Interviewer: We have an 87-residue minibinder, and its target is a macro domain-containing protein, or possibly one domain of it.

Target: MIHIVQGDLLKSDCTVIAHQCNCFSTMGAGIAKQIKNMYPQAYEADKSFPYSPEVRLGKLSYAYIPEKPIIIFNLYGQYDYGRSGVKTNYRALYSAMDSMFCILDEYPVPFPIKIGMPYGIGCGLAGGDWNIVYKMIEKLSVKYNRDVYLYKLK

Starting binder: MKTENEVFAELLNFAEEVVEKAKTLKEVKKALEEKVEKEGLEGEDLKDLIVVVKSMLGVLKKKFSKKEVEKFEKKVLKKFRKLLKKR

The predicted pose of the binder on its target:
Amino acid sequence: MIHIVQGDLLKSDCTVIAHQCNCFSTMGAGIAKQIKNMYPQAYEADKSFPYSPEVRLGKLSYAYIPEKPIIIFNLYGQYDYGRSGVKTNYRALYSAMDSMFCILDEYPVPFPIKIGMPYGIGCGLAGGDWNIVYKMIEKLSVKYNRDVYLYKLK
Amino acid sequence: MKTENEVFAELLNFAEEVVEKAKTLKEVKKALEEKVEKEGLEGEDLKDLIVVVKSMLGVLKKKFSKKEVEKFEKKVLKKFRKLLKKR
């Protein structure tokens, strides 16, 4: 089930946080920059991910931080970071999210799972259509029978 | 000229509408097969349809029986994967 929440994702009680990344390990703007500052382990996972930019598209990397507890997923839903046109690739973002749910089902963790994403993921500067991206998230929530919390800043 | 995103979005919207309106799994199967045939879906576009169909299985299991949906999935995906090999 999808839950829309007013608030800051990075101040939430989510134990799983996912955000969209480009394939060039920049994490230089928006929520990605905030994640890099707060969870440098997520940036290290992104930077050290052993695939070329072209191969990253549609995959994910993640940082497992059990002492907090939190898992940060870097979803490779866009190739580059330019500002022209639509950067979000819907097939790639869908594939990356699907992989995240697969991982959460295959590798149980010793803490409760609460999955958070930014409301409008892939749709701001990356230019995706929120109606399409929301539909993708909804279908995956049903497919895996997991609640997903979308955090909307004021 | 349709982009990859336009094709994926169209297939997602198409499948959602078919699943919502269909009264039987036979109607769903027929609509999917007709979409493939009429538009000559192949390669990446047919792969996208397979991905989209898989995304609808949860909704189908709530609307129809689990066993019927599992049989539908096997039959439809086997046919579409065979078409991918023929190009």

How does the starting design sit?

Designer: On helices 1 and 3. From helix 1, F8 lies against target Y90, R91, Y94 and M136, while E16 forms salt bridges with target K135 and K139. From helix 3, D48 pairs with target R91, and V51 and S55 rest on target Y94. The structures are computed, and every effect on binding is a model's judgment of the interface, not a measurement.

Interviewer: Each trial builds on the best design so far, the parent. What does N13S do to the binder?

Designer: Computed binding goes down. N13, in helix 1, hydrogen bonds to target K135. Serine may be too short to reach, though the model cannot place this variant reliably.

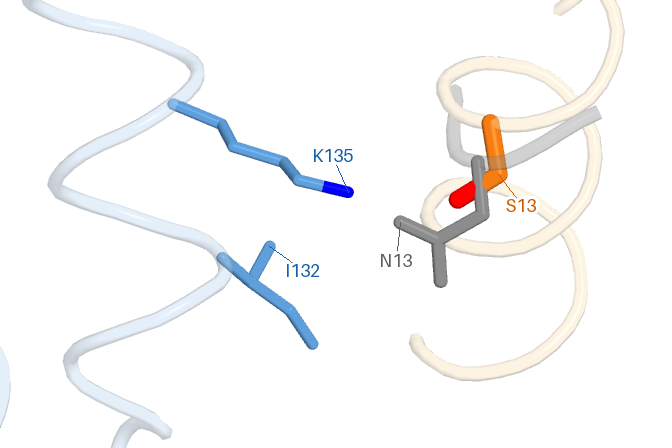
Binder replacement N13S beside target I132 and K135, with the old side chain gray, the new one orange and target residues blue. These views use one predicted model apiece and draw its polar contacts as dashes; the description keeps to bonds found in a majority of the models.

Interviewer: And D48E, in helix 3?

Designer: A large predicted loss, with no dependable bound structure. Glutamate keeps the charge that D48 offers target R91, so the difficulty may be its extra length.

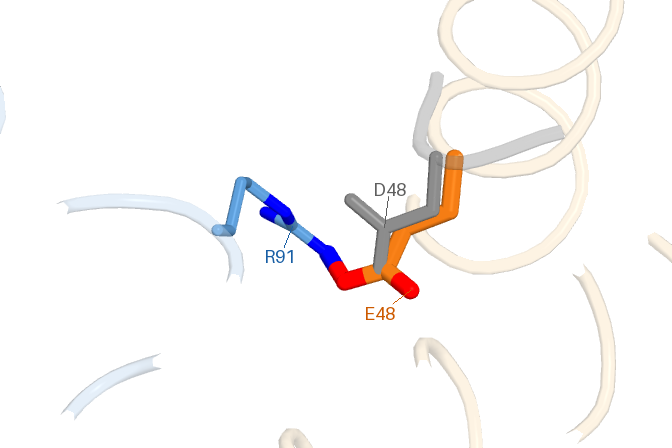
Binder replacement D48E with target R91.

Interviewer: What happens with F8Q?

Designer: The binder is far less likely to bind, by the model. Glutamine probably cannot stand in for a flat, nonpolar ring among the target's tyrosines and M136. Its own position is uncertain.

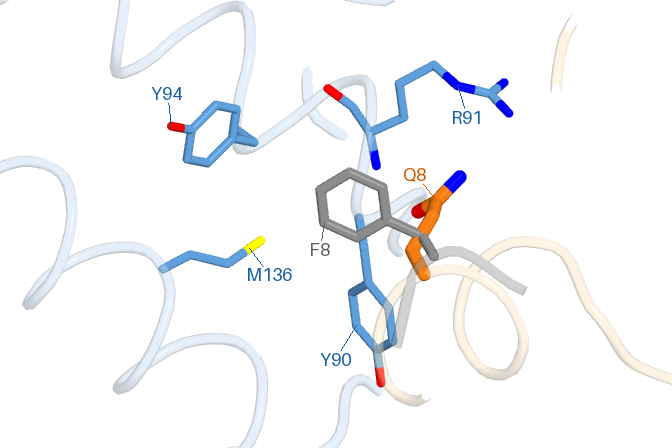
F8Q laid onto the parent's pose, with target Y90, R91, Y94 and M136.

Interviewer: How about L12Y, in helix 1?

Designer: Predicted binding is reduced. L12 rests against target K135. Tyrosine adds both a ring and a hydroxyl, and without a trustworthy pose this trial cannot say which matters.

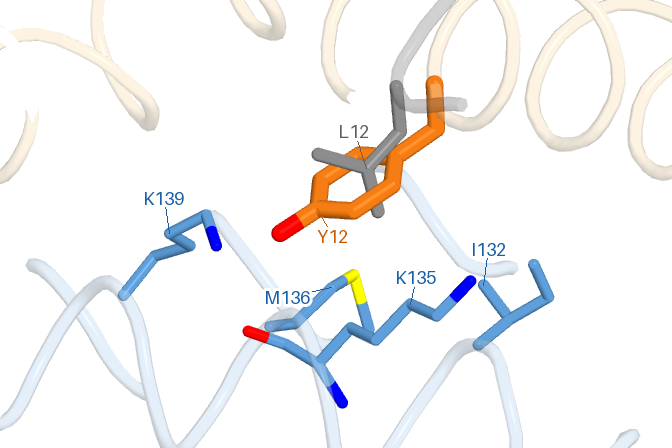
L12Y near target I132, K135, M136 and K139.

Interviewer: What about A9V?

Designer: The predicted effect is strongly negative, and the model settles on no clear arrangement. A9 sits against target Y90 and I132, where a branched side chain may lack room.

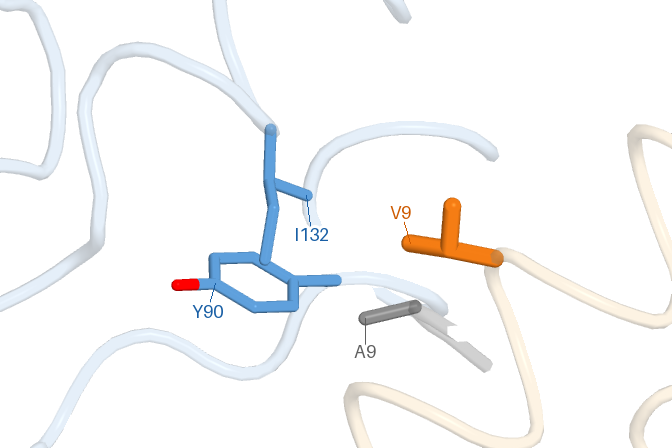
A9V beside target Y90 and I132.

Interviewer: And L12F?

Designer: A predicted gain, so this becomes the parent. Where leucine touched only target K135, phenylalanine also reaches M136 and K139. Binder V59 picks up K139 too, although F8 loses M136. The ring seems to suit methionine and the lysines' hydrocarbon stems, which suggests tyrosine's hydroxyl was the earlier obstacle.

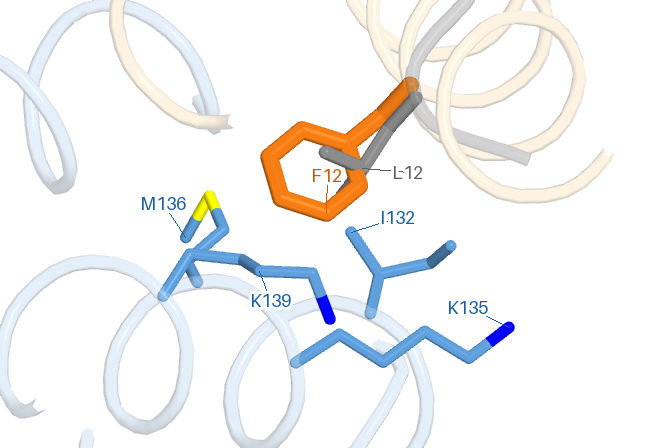
L12F with target I132, K135, M136 and K139.

Interviewer: What does M56F do in helix 3?

Designer: Computed binding falls. Both side chains lie against target K139, but binder E16 stops packing on that lysine. The stiffer ring may disturb its neighbors.

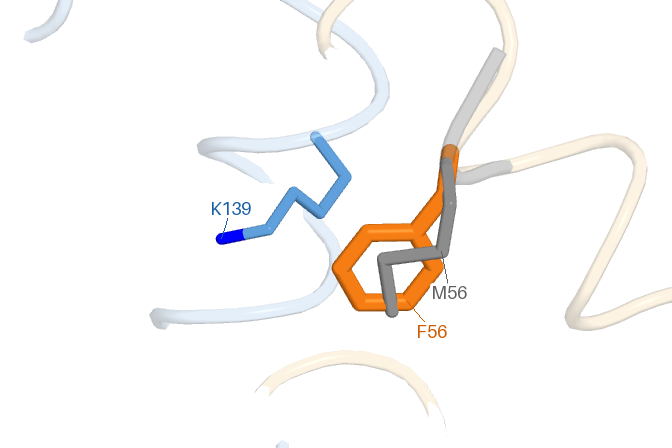
M56F beside target K139.

Interviewer: Suppose E16M and E44K go in together?

Designer: Predicted binding is sharply reduced, and the pose is unresolved. Methionine cannot make E16's salt bridges to target K135 and K139. E44, in helix 3, only grazes target R91, but lysine there could repel it. This trial cannot separate the two.

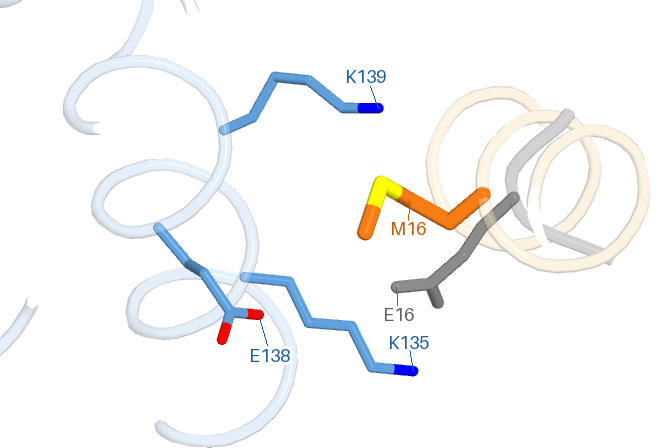
E16M with target K135, E138 and K139.

Interviewer: And E16M alone?

Designer: Also a large predicted loss without a reliable pose, so E44K is not needed for the drop. Pairing with the lysines apparently outweighs any repulsion between E16 and nearby target E138.

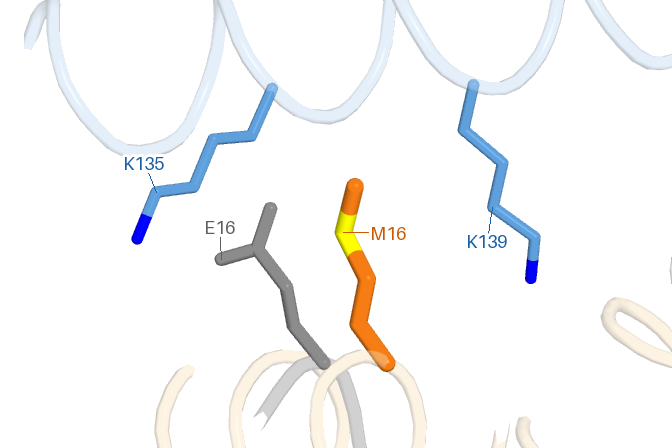
E16M with target K135 and K139.

Interviewer: What comes of D48S with M56F?

Designer: The predicted effect is positive, and both are carried forward. S48 hydrogen bonds to target R91 in place of the salt bridge, while binder E44 gains a salt bridge and a backbone hydrogen bond with that arginine. F56 still lies on target K139, and F8 regains M136. Binder N13 loses its bond to K135, and E16 loses its packing on K139 but also its closeness to E138. Since M56F alone was unfavorable, serine plausibly helps by letting R91 settle toward E44, though D48S is untested alone.

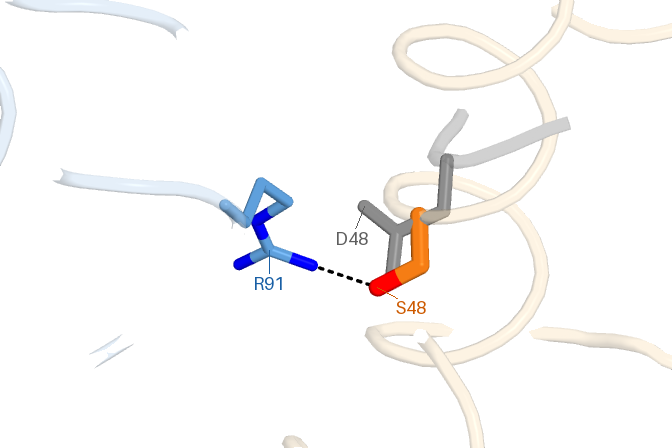
D48S beside target R91.

Interviewer: How do F8I and F12Y fare together?

Designer: Computed binding drops steeply, leaving no convincing pose. Isoleucine removes the ring lying on target Y90, R91 and M136, and tyrosine brings a hydroxyl toward K135 and M136. Either could be responsible.

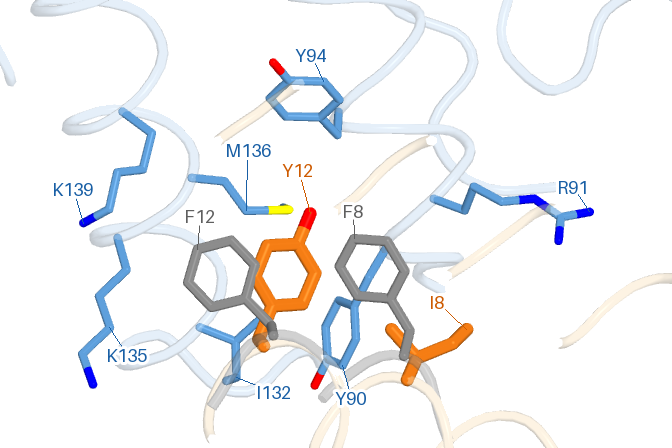
F8I and F12Y laid onto the parent's pose, with target Y90, R91, Y94, I132, K135, M136 and K139.

Interviewer: What about F8K?

Designer: By the model, it is much less likely to bind, and its placement is uncertain. Lysine gives up the ring and would bring positive charge beside target R91. As with glutamine and isoleucine, the missing aromatic surface may be what counts.

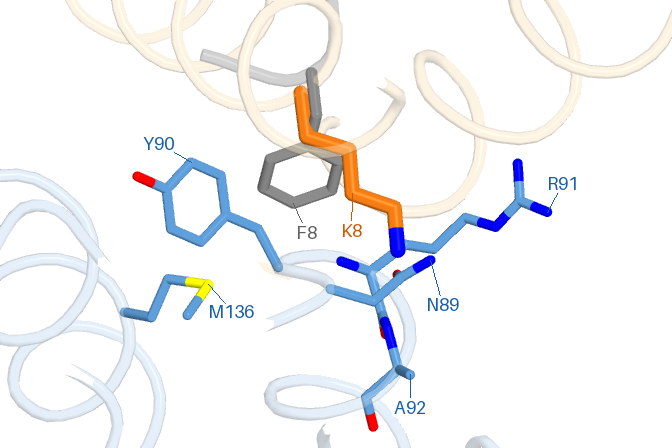
F8K laid onto the parent's pose, with target N89, Y90, R91, A92 and M136.

Interviewer: And N5D, early in helix 1?

Designer: The predicted loss is large, with no firm pose. N5 hydrogen bonds to the backbone of target T88 and Y90 and leans on Y90. Aspartate has a similar shape but lacks the amide's donor group, which those bonds probably need.

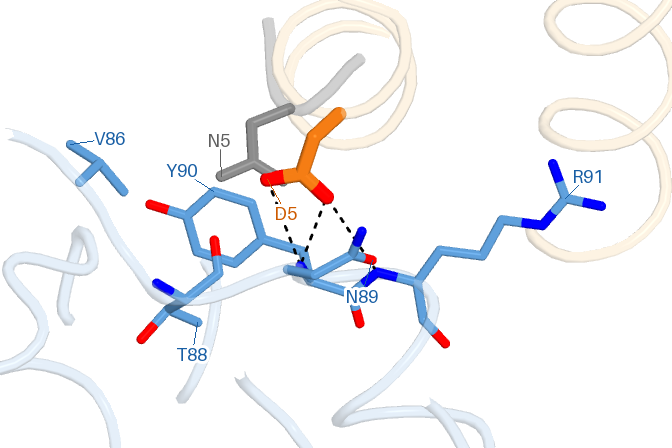
N5D with target V86, T88, N89, Y90 and R91.

Interviewer: What does S55A do?

Designer: Predicted binding is greatly improved, making this the new parent. Alanine rests on target Y94 as serine did, and binder N13 recovers its hydrogen bond to K135. Alanine favors helices and spares a hydroxyl from burial, which may help, but the contacts hardly explain so large an effect.

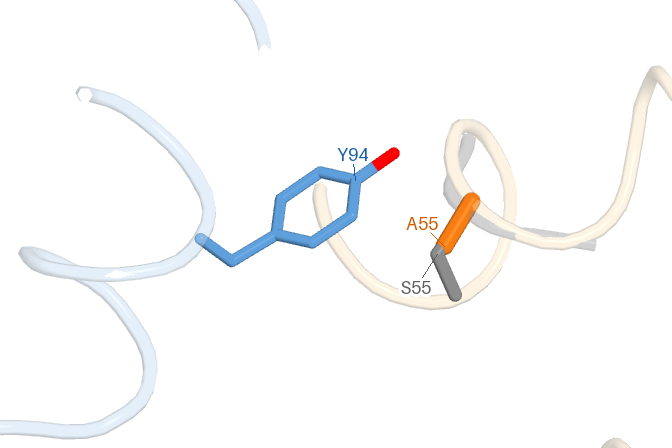
S55A against target Y94.

Interviewer: And F12Y with K62L?

Designer: Computed binding goes down a long way. Y12 keeps target K135 and hydrogen bonds to its backbone, but loses M136 and K139. In helix 3, L62 only brushes target V142, which K62 lay against, and binder N13's hydrogen bond disappears. The result fits the earlier tyrosine trials, though K62L may share the blame.

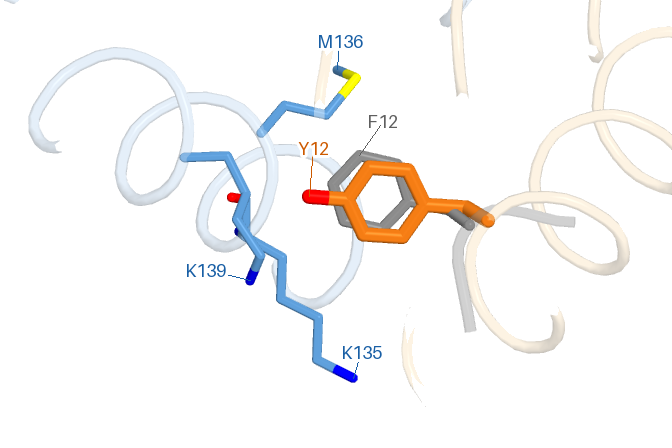
F12Y with target K135, M136 and K139.

Interviewer: Which design comes out best overall?

Designer: The one carrying L12F, D48S, S55A and M56F. It has a confidently modelled interface and is predicted to be far more likely to bind than the start.

Final binder: MKTENEVFAELFNFAEEVVEKAKTLKEVKKALEEKVEKEGLEGEDLKSLIVVVKAFLGVLKKKFSKKEVEKFEKKVLKKFRKLLKKR

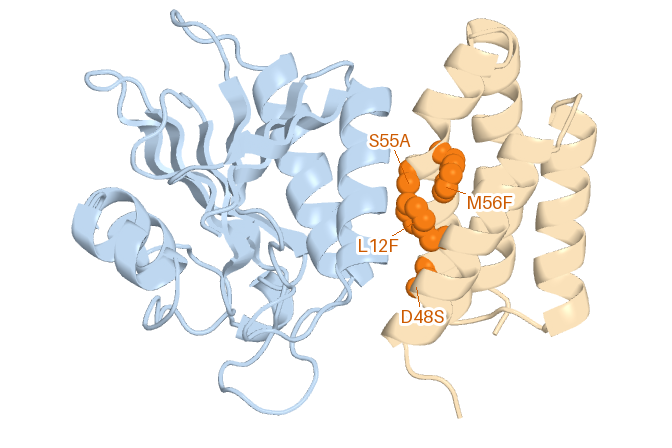
The whole final complex, with the target pale blue, the binder pale orange and side chains that differ from the start as orange spheres.

Interviewer: So what does this target want from a binder?

Designer: The predictions favor phenylalanines at binder positions 8 and 12, covering target Y90, R91, M136 and the stems of K135 and K139. They favor alanine at 9 and 55, against target I132 and Y94. The polar anchors are binder N5 for the target backbone, N13 for K135, and E16 for both lysines. Target R91 is served by binder E4, E44 and S48, with the serine supported only alongside F56.

They argue against losing the ring at 8, tyrosine at 12, extra bulk at 9, a longer acid at 48, aspartate at 5, serine at 13, and removing the charge at 16.